# Binding a helical face of DarP with a nanobody

How does a nanobody grip a surface where small and greasy side chains lie among charged ones? That is the problem posed by this site on the dual-action ribosomal maturation protein DarP from Gammaproteobacteria. Its helices and loops mix alanine and leucine with acidic and basic residues, and any polar group that a binder covers needs a partner to replace water.

Target sequence: MSENEEPIEDDEIELVSKTQLKRESLALRDLGATLVALSDQQLKRMPLPENIAAAVSEARRIKKHGALKRQLQYLGKLLRHSDPEPIRLALERLEEGHIEDRARFHRIEQWRDRLLSEGDSALGELVAEHPAVDRQHLRQLLRKAEKERKAEKPPATARVIFKYLRQLIATD

Starting nanobody: QLQLVESGGGLVQAGGSLRLSCTASGSAVFMGWFRQGPGKEREFVAVILVGTGNTYYVDSVKGRFTISRDNAKNTLYLQMNSLKSEDTAVYYCAAKPLSNILLTYWGKGTRVTVSS

A model of the two together, with the target as the first chain:
Amino acid sequence: MSENEEPIEDDEIELVSKTQLKRESLALRDLGATLVALSDQQLKRMPLPENIAAAVSEARRIKKHGALKRQLQYLGKLLRHSDPEPIRLALERLEEGHIEDRARFHRIEQWRDRLLSEGDSALGELVAEHPAVDRQHLRQLLRKAEKERKAEKPPATARVIFKYLRQLIATD
Amino acid sequence: QLQLVESGGGLVQAGGSLRLSCTASGSAVFMGWFRQGPGKEREFVAVILVGTGNTYYVDSVKGRFTISRDNAKNTLYLQMNSLKSEDTAVYYCAAKPLSNILLTYWGKGTRVTVSS
């Protein structure tokens, strides 16, 4: 008789559960805020139930920060009562596409800079990797860019080269 | 990881102006400014929602501060006019990317001092 028992795990379980619910509510508010901040084109790609879409549309019209915060709390509540996983997956797909676009953008910049600095050596490597390149056209652009640099003119042709490379390297 | 680099802080007399800049290494859905004054907690100043361009401000800076963004340069600005001594703080650029909506990325901060 009179042995101290271990602490009641039911109380600890309930406390962790309440803390977890608070964290989930904040995460769902942030998810809602992300939806409100998307462009129209990005938002169209989100699999939103009708009530969530309406709440997002209303939030996008709000001008005052305090009112926006209250609307985001409401949107988080709607998301908790829905299945938010399809929305999370769609957002992840948007970010993956953005990361790929950023990496491709950097590759195009690297090719442009190499072509401008290395000339025919870089051009030969570009043709080997992208056989569709118009060698004669690109060589003409490189000559023009060099004249612009020597004349200390704005680098307009470097921008033309970038656009050409972007179209050449673009694969959707 | 998203990197944020602030600039444009300095010493200015009350009533003066400063323009803060923040260059981001990648895209975000929110970009904003927070500040921390001496002995105070970090507080919200302004935010821009990148996809819509909507802007929001704390009441104490409305009409004096303007947040804006140059999409081509991936640069966030805070134009601060009619500065007051209570605006003295370290100003932090903050952003949330799509890929991790639970995390806010922060710059190192730029100090603004408003003298009487």

Every structure and outcome here reflects a prediction model's view of the interface, not a laboratory measurement. Numbering runs sequentially along each chain and follows no antibody scheme. Residues belong to the binder unless marked as the target's.

At the start, the first binding loop, CDR1, rests V29 and F30 against target A33, T34 and A37. In and around CDR2, L49 meets target V36 and A37, while G51, N54 and Y56 hydrogen-bond to the target backbone. In CDR3, K96 pairs with target D30, and L98, I101 and L102 supply nonpolar contacts. Each variant is compared with its parent, the best design so far.

## CDR2 and the neighbouring loops

Q: What is the predicted binding outcome of T to I at position 52?

A: An improvement, and this variant becomes the parent. In CDR2, T52 only grazes target V36, A37, L38 and R60. Isoleucine settles against target R60, and F30 gains contact with target T34. The larger, nonpolar side chain probably suits the hydrocarbon stretch of the arginine.

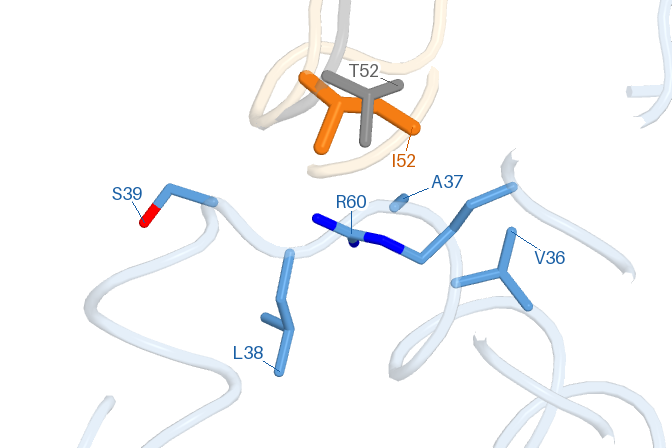
T to I at position 52, with the old side chain gray, the new one orange, and target V36, A37, L38, S39 and R60 blue. Dashes in these pictures mark polar contacts in a single prediction; the text follows the consensus of the predictions, so the two can differ.

Q: Could you tell me whether G to Y at position 26, with V to E at position 50, improves affinity?

A: No, predicted affinity drops sharply. In the parent, G26 in CDR1 brushes target R102 and V50 in CDR2 brushes target A37. The variant cannot be placed reliably. Losing glycine's flexibility or bringing a charge beside alanine could each be responsible.

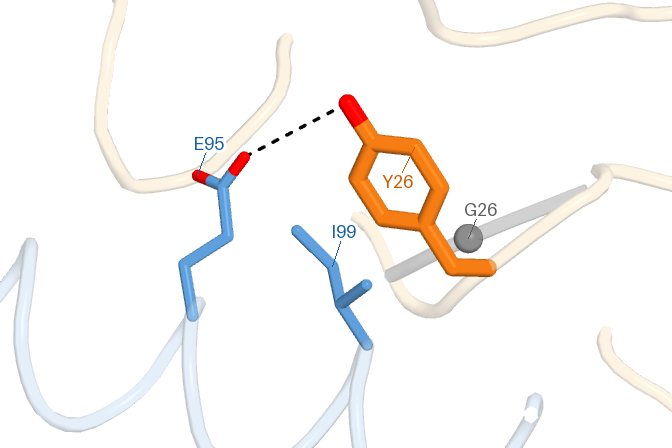
G to Y at position 26, with target E95 and I99 and the old binder overlaid on the new pose.

Q: Before I order S to K at position 99, does it hurt binding?

A: No, it is predicted to be essentially neutral, and the parent stays. Both residues lie against target E95 from CDR3. Lysine offers an opposite charge, but no salt bridge appears.

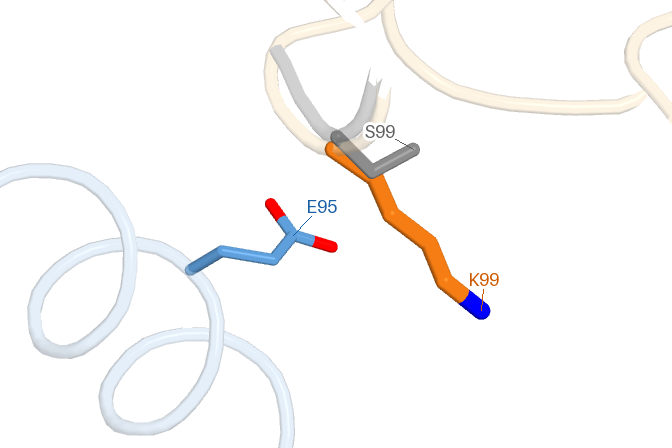
S to K at position 99, beside target E95.

## The helix around target A33 and A37

Q: Is binding preserved with L to R at position 49?

A: No, predicted binding is greatly reduced. L49, near the start of CDR2, sits against target V36 and A37, whereas the arginine variant has no dependable pose. These nonpolar neighbours presumably offer nothing to compensate for burying a charge.

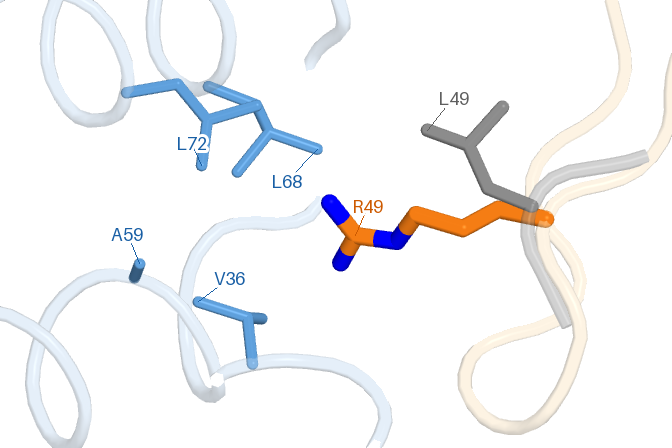
L to R at position 49, with target V36, A59, L68 and L72 and the old binder overlaid on the new pose.

Q: Could F to H at position 30 boost binding?

A: No, computed binding stays level, so F30 remains. Phenylalanine covers target A33, T34 and A37. Histidine keeps only target A33 but adds a hydrogen bond to its backbone, which may offset the lost packing.

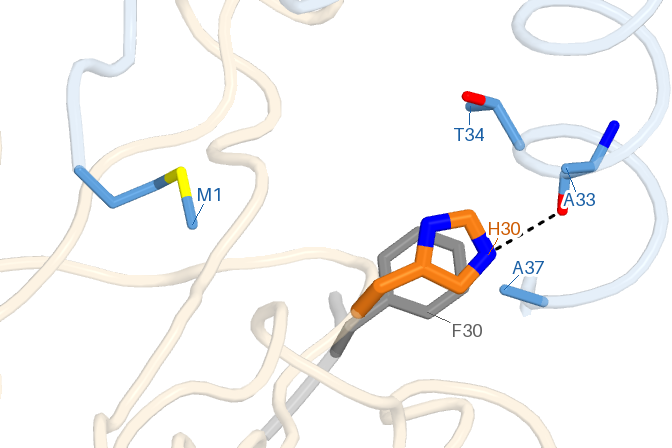
F to H at position 30, with target A33, T34 and A37.

Q: What happens to binding with L to N at position 49?

A: A large predicted reduction. Leucine's contacts with target V36 and A37 give way to an uncertain placement of the binder. Asparagine is uncharged and close to leucine in size, so avoiding charge and bulk seems insufficient here. Its amide is probably too polar for this patch.

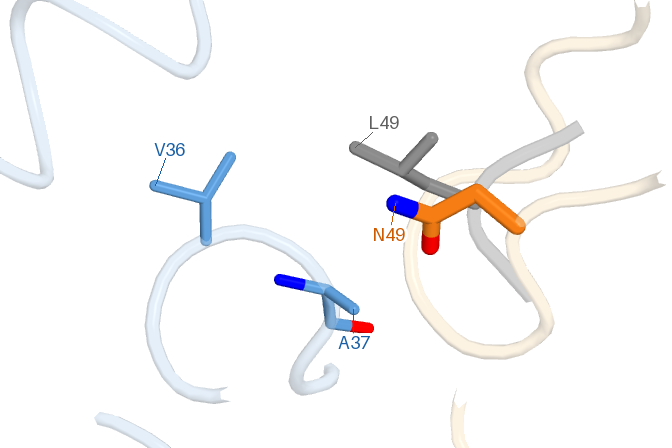
L to N at position 49, with target V36 and A37.

Q: Does F to Y at position 30, with T to S at position 104, improve affinity?

A: No, predicted affinity is steady, and neither mutation is kept. Tyrosine retains target A33 and A37, loses target T34, and hydrogen-bonds to the backbone of target A33, much as histidine does. At position 104, late in CDR3, neither residue makes lasting contact.

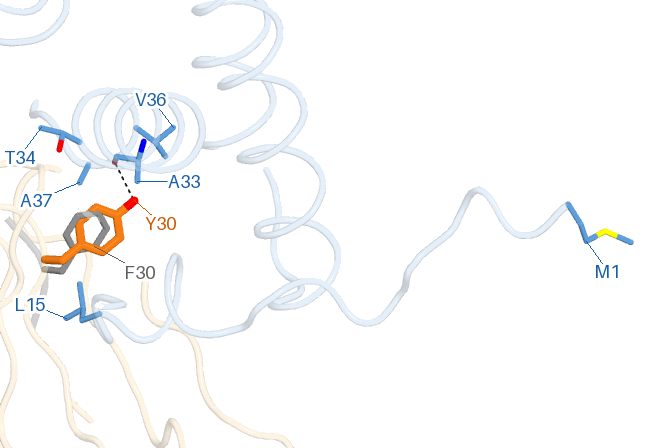
F to Y at position 30, with target A33, T34, V36 and A37.

Q: Before L to I at position 49 goes on the order sheet, does it hurt binding?

A: Yes, predicted binding suffers badly. Where leucine rests on target V36 and A37, isoleucine leaves the model unsure how the proteins meet. The two are equally large and similarly greasy, but isoleucine branches closer to the backbone, which suggests that shape matters too.

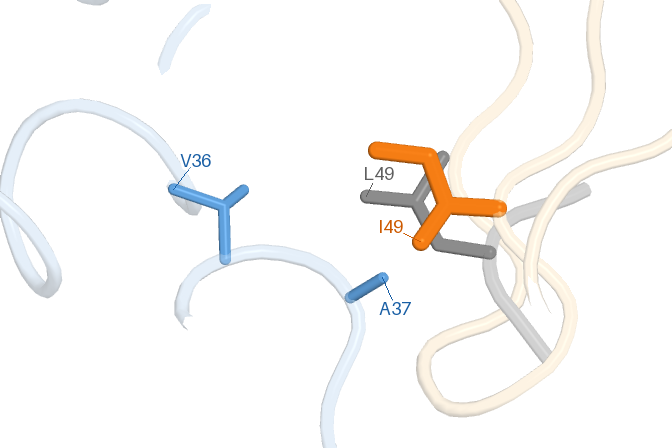
L to I at position 49, with target V36 and A37.

## The contacts of CDR3 and CDR2

Q: Is binding preserved with L to K at position 98 and S to Y at position 99?

A: No, it falls steeply in the prediction. L98 lies against target L94 and E95, while lysine merely skims target Q42 and E95. Position 99 trades target E95 for target H98, the binder shifts, and F30 loses target T34. Lost leucine packing is a plausible cause, though the tyrosine may contribute.

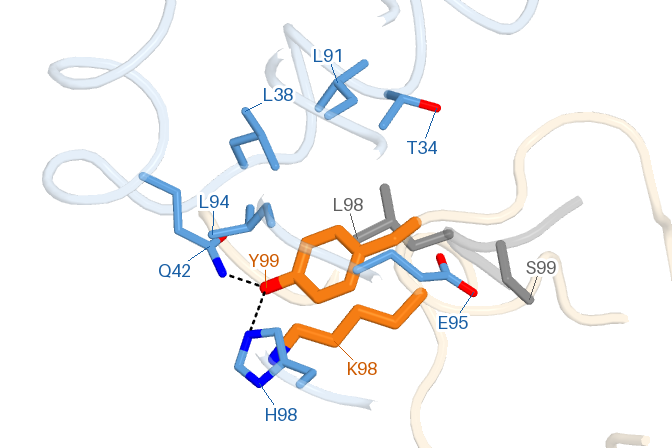
L to K at position 98 and S to Y at position 99, with target Q42, L94, E95 and H98.

Q: Could V to L at position 47, with I to K at position 52, strengthen binding?

A: No, it is expected to weaken binding. V47, just before CDR2, contacts target M1, while leucine only brushes target M1, H65 and L68. K52 still lies against target R60 and gains a salt bridge to target D40 and a backbone hydrogen bond to target A37. However, its positive charge sits near that arginine's, and F30 loses target T34. Repulsion may outweigh the gains, but the two mutations are not tested separately.

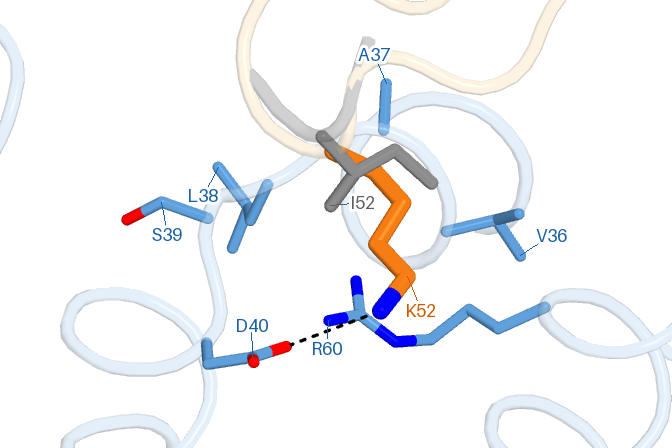
I to K at position 52, with target A37, D40 and R60.

Q: What is the binding outcome of L to G at position 102?

A: A large predicted improvement, making this the new parent. In CDR3, leucine contacts target A27, whereas glycine hardly reaches target D30. The gain appears elsewhere: I52 now packs against target A37 and forms a backbone hydrogen bond with it. Removing bulk or freeing the CDR3 backbone may let CDR2 seat more closely.

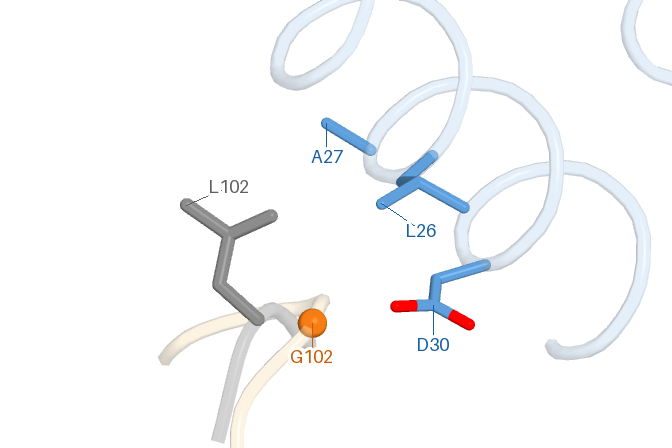
L to G at position 102, with target L26, A27 and D30.

Q: Can you tell me whether G to H at position 51, with N to E at position 54, improves affinity?

A: No, modelled affinity drops a long way. The parent's G51 bonds backbone to backbone with target A37, and N54 bonds to the backbone of target R60. No trustworthy pose remains after the mutations. Histidine may crowd the close approach, and a charged glutamate side chain cannot donate a hydrogen bond as asparagine can.

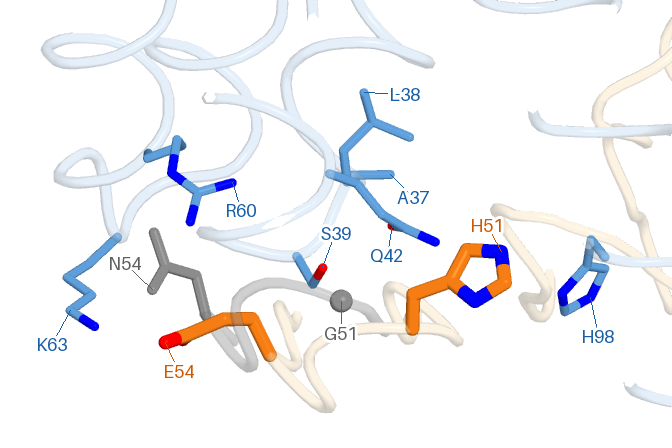
G to H at position 51 and N to E at position 54, with target A37, S39, R60 and K63.

Q: Before I order S to R at position 99, does it hurt binding?

A: No, the prediction is essentially unchanged, and serine stays. Serine rests against target E95, which arginine scarcely meets. As with lysine, a positive charge brings no clear benefit, perhaps because water already satisfies the glutamate.

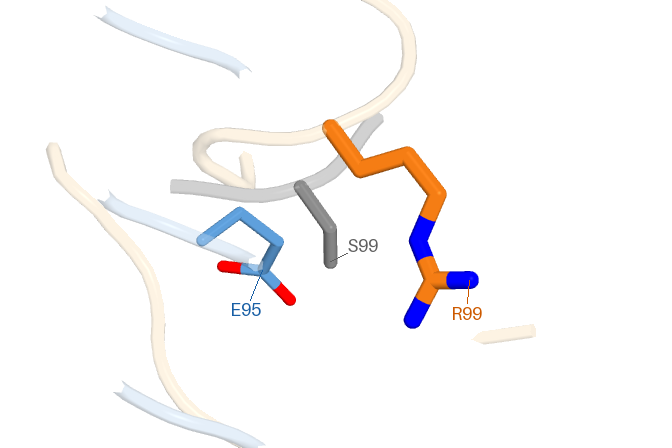
S to R at position 99, beside target E95.

Q: Is binding preserved with I to P at position 101?

A: No, predicted binding is reduced. Isoleucine contacts target D30 and L31. Proline keeps target D30 but exchanges target L31 for T34, while L49 loses target V36. Its short ring may reach the target leucine poorly or constrain CDR3.

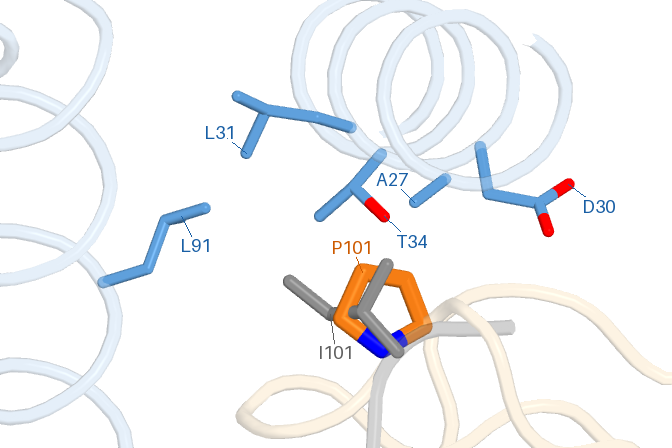
I to P at position 101, with target D30, L31 and T34.

## The target surface from D30 to L38

Q: Could L to N at position 49, with G to R at position 51, boost binding?

A: No, a severe loss is predicted. The parent packs L49 against target V36 and A37 and bonds G51 to the latter, but the variant finds no convincing placement. Asparagine alone is very damaging in an earlier parent, so arginine's share is unknown.

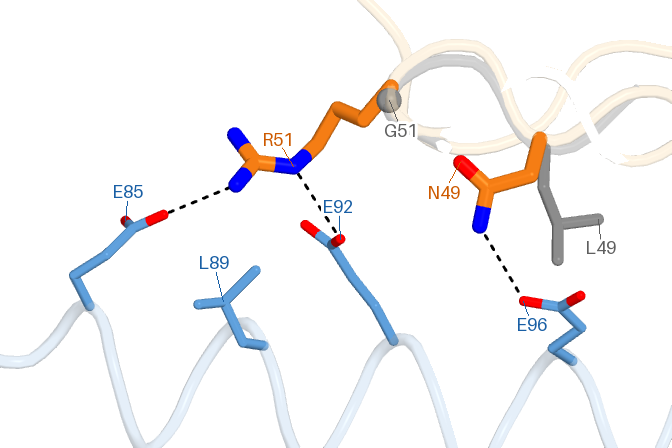
L to N at position 49 and G to R at position 51, with target E85, L89, E92 and E96 and the old binder overlaid on the new pose.

Q: What is the outcome of L to I at position 49 now that the parent carries G102?

A: Again a large reduction in predicted binding, this time with a pose to inspect. Isoleucine keeps target A37 but loses target V36. Both G51 and I52 lose their backbone bonds to target A37, and I52 also stops packing there, although V29 gains that contact. Branching near the backbone may disturb the seating of CDR2.

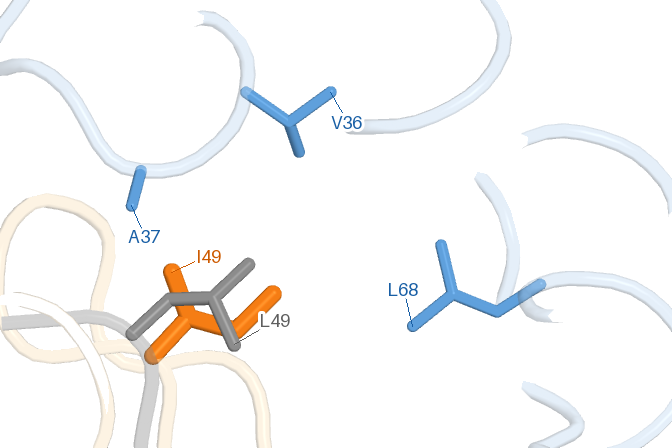
L to I at position 49, with target V36, A37 and L68.

Q: Does V to L at position 29, with G to I at position 102, improve affinity?

A: No, computed affinity falls heavily. V29 rests on target T34, whereas leucine only grazes target T34, A37 and L38. Position 102 loses its faint contact with target D30. The binder shifts, L49 leaves target V36, and I52 loses its bond and packing with target A37. This fits a cost for bulk at position 102, though position 29 may share the blame.

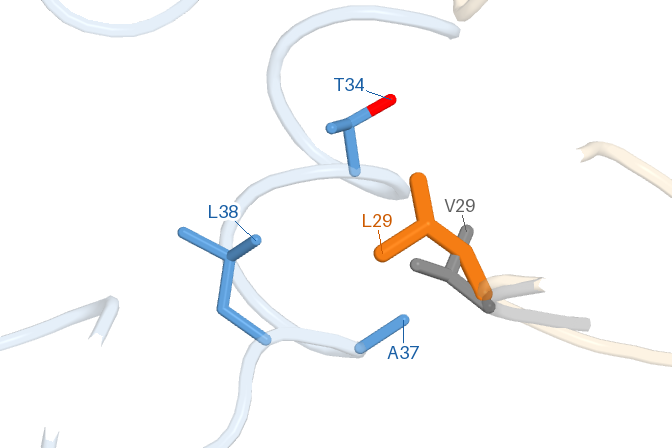
V to L at position 29, with target T34, A37 and L38 and the old binder overlaid on the new pose.

Q: Before I order F to I at position 30 with L to H at position 103, does the pair hurt binding?

A: No, it is predicted to help, and both mutations are kept. Isoleucine covers target A33 and A37 just as phenylalanine does. L103 has no consistent contact, while histidine lightly touches target D30. Elsewhere, L98 gains target L91 and L49 loses target V36. These contacts do not clearly explain the improvement, and neither mutation can be credited alone.

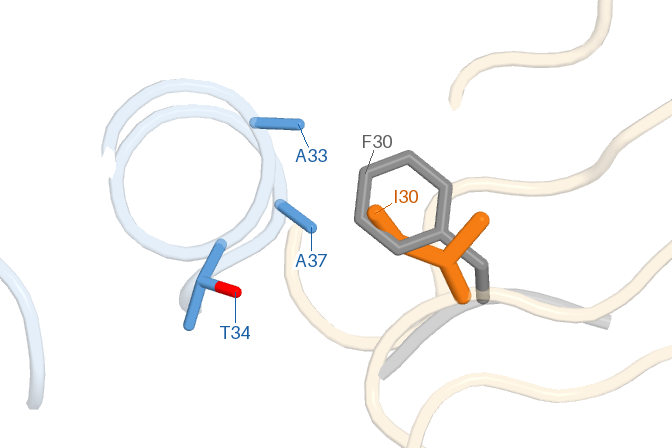
F to I at position 30, with target A33, T34 and A37.

## The whole interface

This last variant is the best overall, carrying I30, I52, G102 and H103. Its predicted binding is far better than the starting nanobody's, and its interface is modelled with confidence.

Final nanobody: QLQLVESGGGLVQAGGSLRLSCTASGSAVIMGWFRQGPGKEREFVAVILVGIGNTYYVDSVKGRFTISRDNAKNTLYLQMNSLKSEDTAVYYCAAKPLSNIGHTYWGKGTRVTVSS

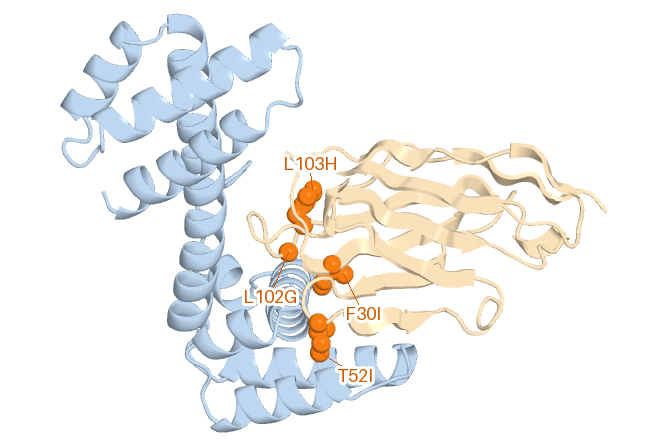
The final complex, with the target pale blue, the binder pale orange, and side chains that differ from the start shown as orange spheres.

The predictions favor a binder whose CDR2 fits closely around target A37. That means leucine at position 49, backbone hydrogen bonds from G51 and I52, and a nonpolar side chain at position 52 against target R60. Position 30 is more permissive, accepting several rings or, alongside H103, isoleucine.

In CDR3, they favor nonpolar L98 against target L91 and L94, I101 against target L31, and glycine at position 102. Extra positive charge at position 99 adds no evident benefit. The modelled interface also includes K96 paired with target D30, N54 bonded to the backbone of target R60, and aromatic F44 and Y56 around target H65, although none of these is varied alone.

The clearest things to avoid are charge, polarity or early branching at position 49, proline at position 101, and bulk at position 102. Paired mutations also suggest caution over replacing G51, putting lysine at position 52 or 98, or placing an acid at position 50 or 54.